Q: The target is transcription elongation factor GreA from Actinomycetes.

Target sequence: MEQEEKVVLLTQEAYDKMKEELAHREGEYRDEITERIAAARAEGDLSENGGYQAAREEQSKNEGRINELIVKLRNAKIIEAPKAGEVGNGSLVTIELGGNEMQYVIGSRDITVATDYDVISPESPIGGAIIGHKVGDVVTYKAPNGREISVTIKESEPLN

Starting minibinder: SRLRRYKNKKGDSPAQVAINVLIILQYGVGAGLSPEEEQREKDYYAQYSDEELEDMIRYFLANN

In silico complex, binder last:
Amino acid sequence: MEQEEKVVLLTQEAYDKMKEELAHREGEYRDEITERIAAARAEGDLSENGGYQAAREEQSKNEGRINELIVKLRNAKIIEAPKAGEVGNGSLVTIELGGNEMQYVIGSRDITVATDYDVISPESPIGGAIIGHKVGDVVTYKAPNGREISVTIKESEPLN
Amino acid sequence: SRLRRYKNKKGDSPAQVAINVLIILQYGVGAGLSPEEEQREKDYYAQYSDEELEDMIRYFLANN
């Protein structure tokens, strides 16, 4: 059975954050979950122990994420951070529409892990409209009703 | 909280800015909404918390 290994494009910052997450999930967090399972097991009746079941569910989720991180880090290709003033993968962008400003990170989920900014995919309609543009550019976004919205790129800097 | 990065020059609250954005994303700037239609949409979104408004914007941008 052939398995496809897909290249994961990451900024250096995103790669480093994934390594940190993996270390946490393989270390302290994994040990914490193991301790919760052991404590619940010592209570003797596992079939009616909600704490045991919840800990086993969390274990399953954590082990799955560990495996995912290992694969992504193994298949990672480091890309350059975007240029200041130009919207690219990993940009923190300030856009304006109808006099209203908002900030987003443009990027794939993998590049934007652990950010508290809202994220727009470069493959979404609005993300695709602004990627590659420069500060001062005005682009058009088509609303679901077919009307067009002017979006102005006010700021763009690399995330981190 | 998470709406802290939503602002405009009128000094509207972050929630009001988020509501403006939702209306613009759905209908467009200069969409020809009557004042009554616009107020109806504002009243609808005003029922939601900041976190719910953030989630709606994020969902819209991810899918439209």

A: Every structure and effect on binding discussed here is computed, not measured.

Q: What does V29Q do in the binder loop after helix 1?

A: It ranks better than the start and becomes the template. V29 only grazes the target's G98 and I149. Q29 makes a main-chain hydrogen bond with target E148, packs against I149 and S150, and hydrogen-bonds to the S150 backbone. A longer, polar residue probably helps by engaging backbone groups that valine leaves unused.

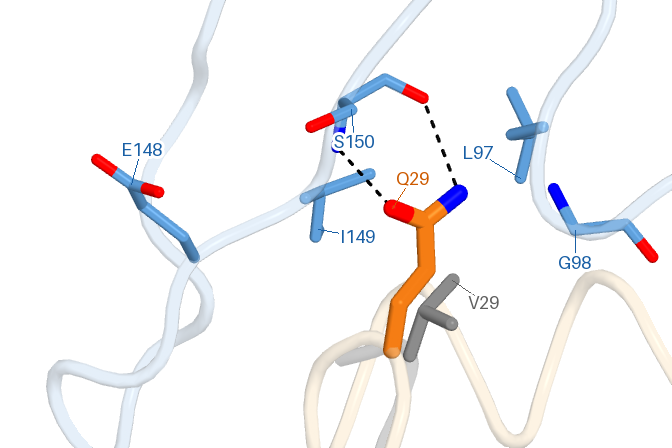
V29Q near target E148, I149 and S150, with the old side chain gray, the new one orange and target residues blue. Here and below, any dashes link polar atoms that lie close in one sampled model; the text counts only contacts that most of the models share.

Q: How about G28L, next door?

A: That mutant ranks far worse than the template. G28 lies lightly against target A143, R147, E148 and I149, and with leucine no reliable complex is predicted. There may be little room for a side chain, or the loop may need a backbone shape that glycine adopts easily.

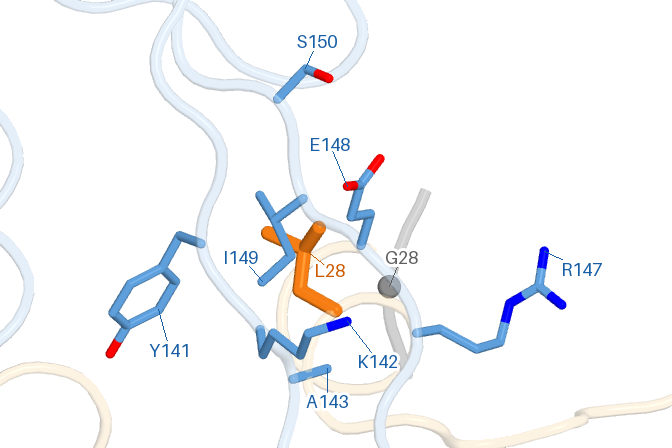
G28L laid onto the template's pose, beside target A143, R147, E148 and I149.

Q: And an aromatic ring there, G28F?

A: It is computed to be unfavorable. Glycine's glancing contacts give way to an uncertain placement of the binder. The penalty is smaller than for leucine although the ring is larger, so size alone does not set the cost.

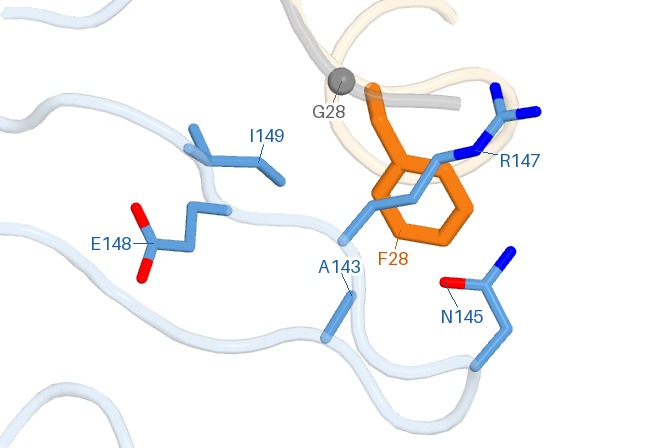
G28F with target A143, N145, R147, E148 and I149.

Q: What happens with G28I+F60W?

A: The pair ranks far worse. In the template, F60 on helix 3 rests against target P144, but the mutant has no dependable pose to compare. Losing glycine is a plausible cause, given the other mutations at 28, though the bulkier tryptophan could also contribute.

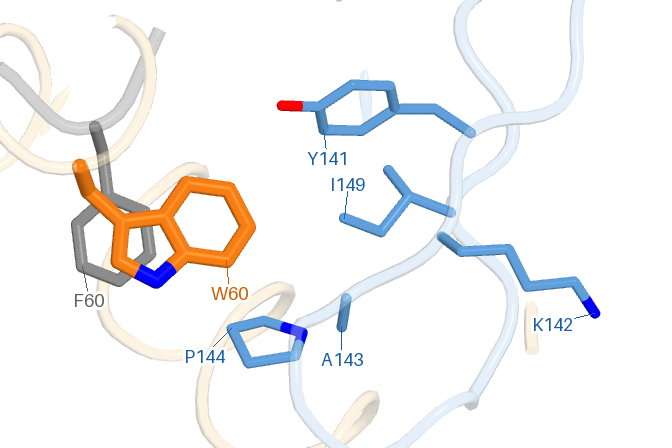
F60W from G28I+F60W, overlaid on the template's pose near target Y141, A143 and P144.

Q: How does L61K, also on helix 3, fare?

A: It is computed to be strongly unfavorable. L61 nestles against the target's Y104, I120 and I126, while the lysine mutant cannot be placed with confidence. Pushing a charge into that hydrophobic patch would likely strip away its water without offering a partner in return.

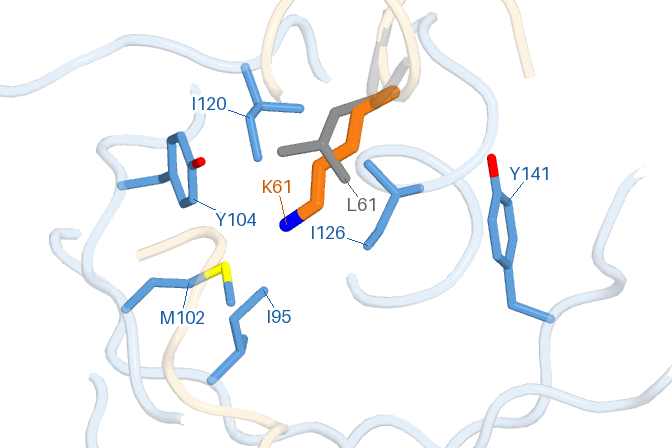
L61K superimposed on the template's pose, among target Y104, I120, I126 and Y141.

Q: What about N8T, in the binder's N-terminal loop?

A: This one ranks worse. N8 hydrogen-bonds to target N100, and with threonine the bound arrangement is uncertain. Threonine is polar too, but it is shorter and branches near the backbone, so it may not reach the same partner.

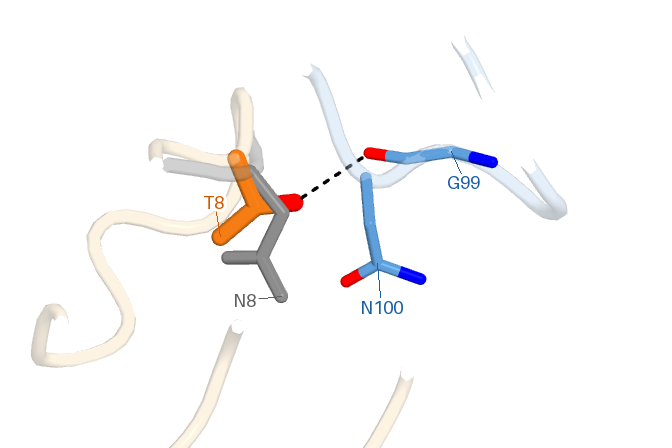
N8T beside target G99 and N100.

Q: What does a flexible side chain do at 28, as in G28M?

A: It ranks far worse, so the template still carries only V29Q. Where glycine brushes target A143 and R147 through I149, methionine yields no trustworthy pose. Branched, aromatic and flexible replacements all lose, which suggests a need for glycine, although small side chains are untested.

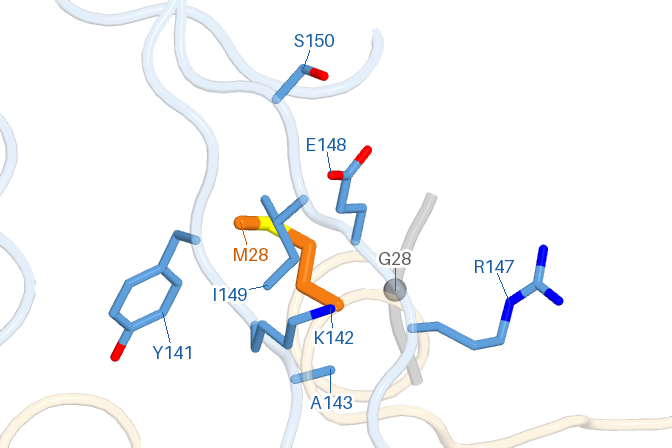
G28M laid onto the template's pose, near target A143, R147, E148 and I149.

Q: And Q29P?

A: Proline ranks better and replaces glutamine in the template. It keeps no steady contact with the target, giving up those of Q29 with E148, I149 and S150, but its neighbors rearrange. Binder L25 gains packing against target I149 and a backbone hydrogen bond to N145, and binder Q26 gains one to target R147. Meanwhile binder I24 leaves target I149, and binder Y27 and N64 lose their backbone hydrogen bonds to target N145 and Y141, respectively. Proline restricts the backbone, so it may help by setting how the end of helix 1 meets the target.

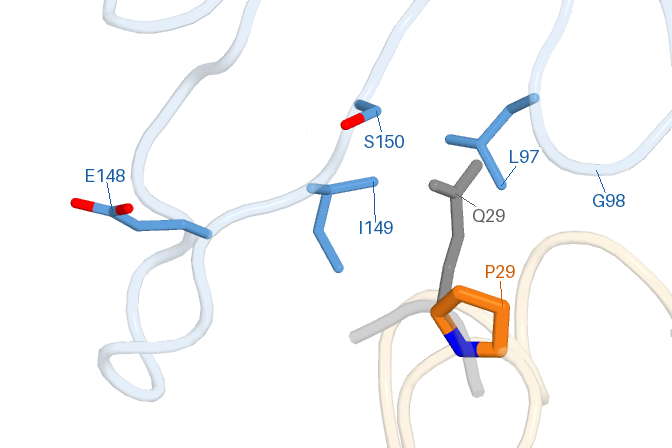
Q29P with target G98, E148, I149 and S150.

Q: Within helix 1, what does V17A do?

A: The mutation is computed to be highly unfavorable. V17 packs against target N100, which alanine hardly reaches. Even a polar target residue offers a packing surface, and valine's methyl groups appear important for covering this one.

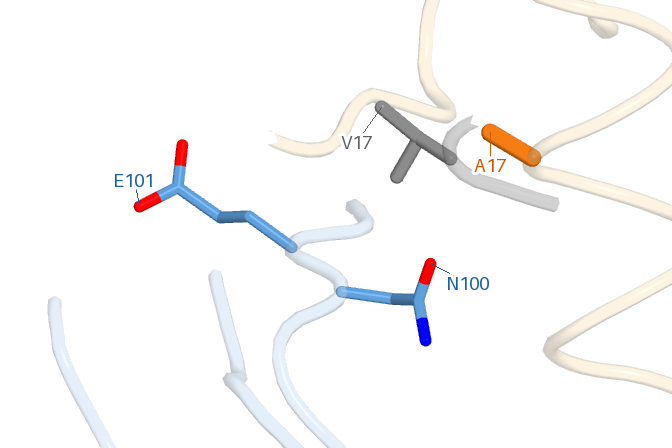
V17A next to target N100 and E101.

Q: And a larger residue, V17L?

A: That also ranks far worse. Valine's fit against target N100 is replaced by no convincing pose. With both a smaller and a larger side chain losing, the site seems to call for valine's particular size and shape.

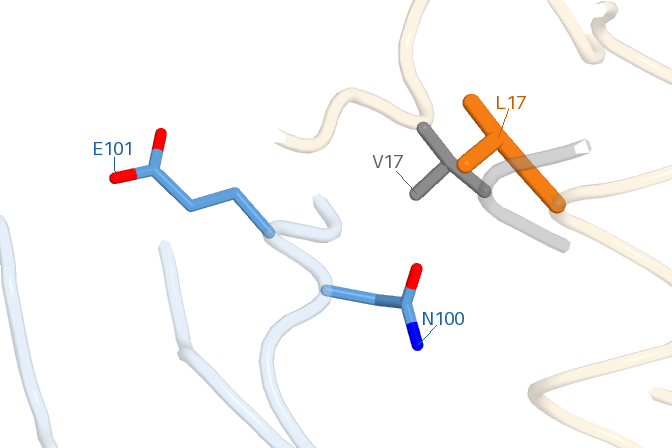
V17L next to target N100 and E101.

Q: What comes of R58L on helix 3?

A: It is computed to be favorable and joins P29 in the template. R58 forms a salt bridge with target D118, whereas L58 packs against the target's Y104, D118 and I120. Binder R2 also picks up a salt bridge to D118, as it has in the starting design. Leucine plausibly extends the hydrophobic contact made by binder L61, while the target's acid still has a partner.

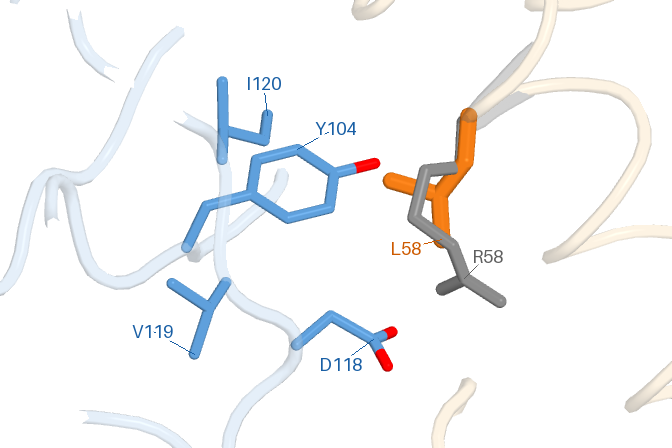
R58L with target Y104, D118, V119 and I120.

Q: How does N8T+I24T compare?

A: It ranks worse than the template. T8 loses asparagine's hydrogen bond and only skims target G99 and N100. On helix 1, I24 contacts target L97 and G98, while T24 keeps just L97. Binder N20 also loses its hydrogen bond to target N100, and binder K7 its packing against target E101. N8T is unfavorable alone on an earlier template, so the share belonging to I24T is unclear.

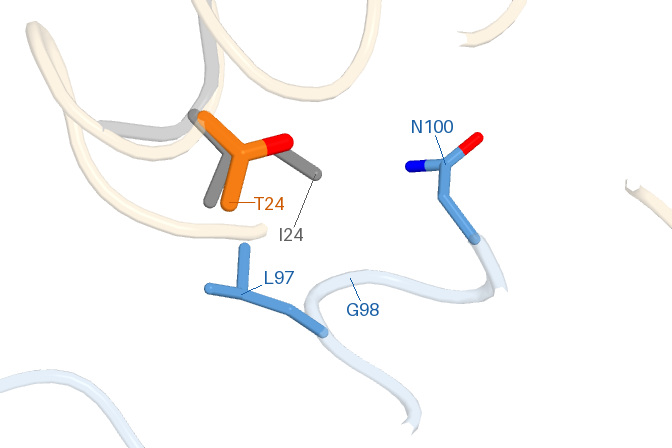
I24T from N8T+I24T, near target L97, G98 and N100.

Q: What about R5Y in the N-terminal loop?

A: The ranking is about the same, and the template keeps arginine. Both residues lie against target Q103 and Y117, but tyrosine lacks the salt bridge to D116. Either that bridge adds little, perhaps because binder R4 also pairs with the same acid, or the ring's packing compensates.

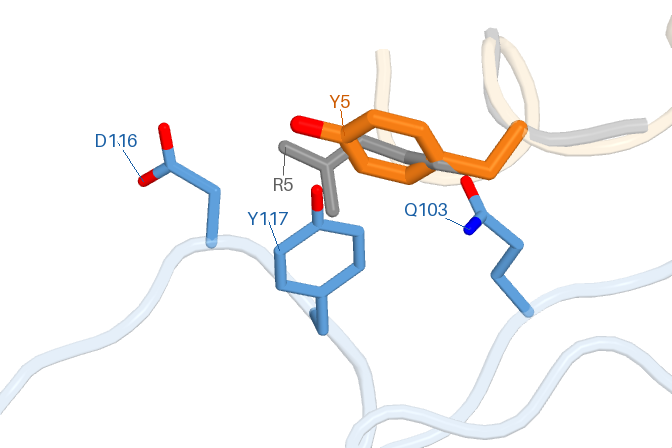
R5Y with target Q103, D116 and Y117.

Q: Does K7R, in the same loop, change anything?

A: It comes out roughly level, so K7 stays. The main-chain hydrogen bond with target E101 persists, and packing against that residue becomes a salt bridge. Elsewhere, binder E54 stops packing against target D118. The backbone bond, which either residue can supply, may be what counts here.

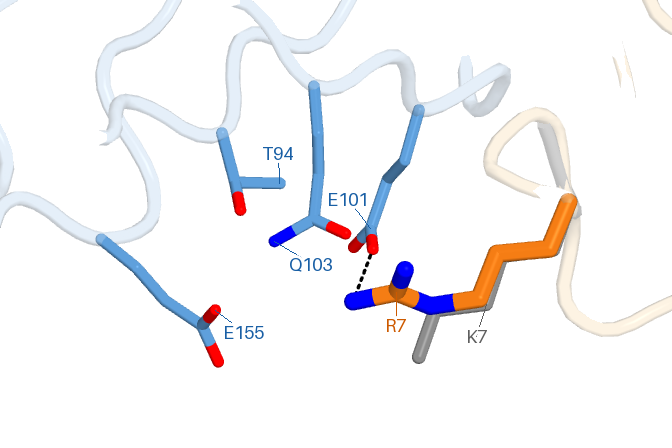
K7R with target T94, E101, Q103 and E155.

Q: What is the result of Y6R+E54A?

A: Together they rank better, and both enter the template. In the loop, R6 does what Y6 does, packing against target M102 and hydrogen-bonding to Y104. On helix 3, E54 holds a negative charge close to the target's acidic D118, which A54 scarcely touches. Binder R5 also gains a hydrogen bond to target Y117. Relief of charge repulsion is a reasonable explanation, and added positive charge may suit this acidic region, but neither mutation is tested alone.

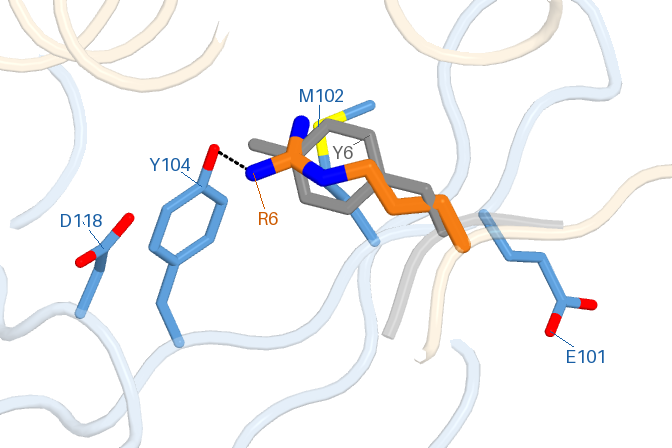
Y6R from Y6R+E54A, with target E101, M102, Y104 and D118.

Q: And R5M+I24R?

A: This combination is computed to be very unfavorable. In the template, R5 forms a salt bridge with target D116 and both packs against and hydrogen-bonds to Y117, while I24 leans on target L97. The mutant has no reliable pose. Since position 5 tolerates tyrosine on an earlier template, a charge beside the hydrophobic L97 is the likelier problem, though the effects cannot be separated.

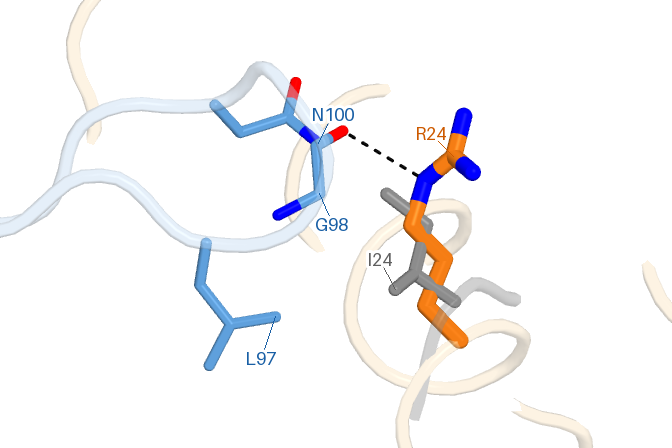
I24R from R5M+I24R, near target L97, G98 and N100.

Q: How does V21I on helix 1 turn out?

A: It is essentially neutral and is not carried forward. Isoleucine packs against target N100 and M102 just as valine does, so the extra carbon seems to fit without finding a new partner.

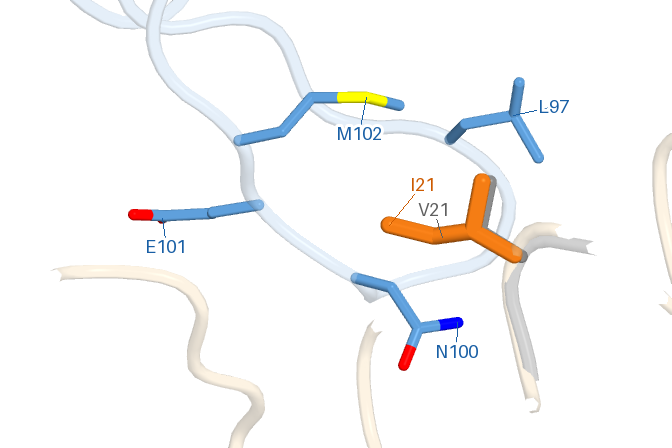
V21I with target L97, N100, E101 and M102.

Q: Which design ranks best overall?

A: The one carrying Y6R+V29P+E54A+R58L relative to the start. It ranks far better than the starting design, and its interface is predicted with confidence.

Its sequence is: SRLRRRKNKKGDSPAQVAINVLIILQYGPGAGLSPEEEQREKDYYAQYSDEELADMILYFLANN

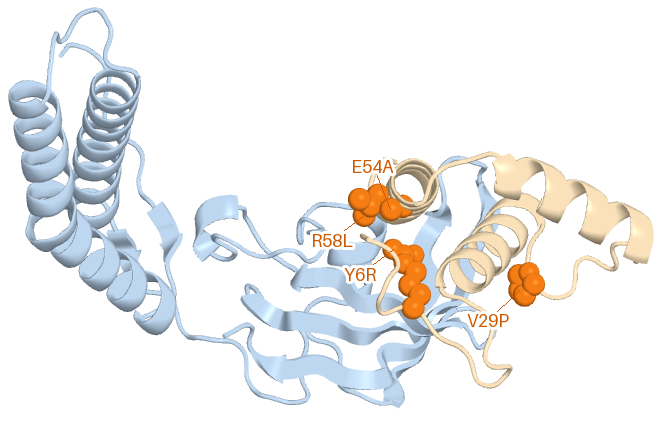
The whole final complex, with the target pale blue, the binder pale orange and the side chains of Y6R+V29P+E54A+R58L as orange spheres.

Q: What does this target want from a binder?

A: The predictions favor a basic N-terminal loop, with binder R2, R4 and R5 facing target D116 and D118, and the backbone of binder K7 paired with target E101. Around target N100, they favor hydrogen-bonding asparagines at binder positions 8 and 20, valine at 17, and valine or isoleucine at 21.

Hydrophobic side chains carry much of the remaining modelled interface. Binder I24 and L25 cover target L97, while binder L58 and L61 share the patch formed by target Y104, I120, I126 and Y141. Glycine at 28 and proline at 29 are preferred just beyond the end of helix 1, which makes backbone hydrogen bonds to target N145 and R147.

The predictions argue against bulk at binder position 28, resizing 17, threonine at 8 and a charge at 61. Less certainly, because the evidence comes from paired mutations, they also disfavor a charge at 24 and an acid at 54 facing target D118.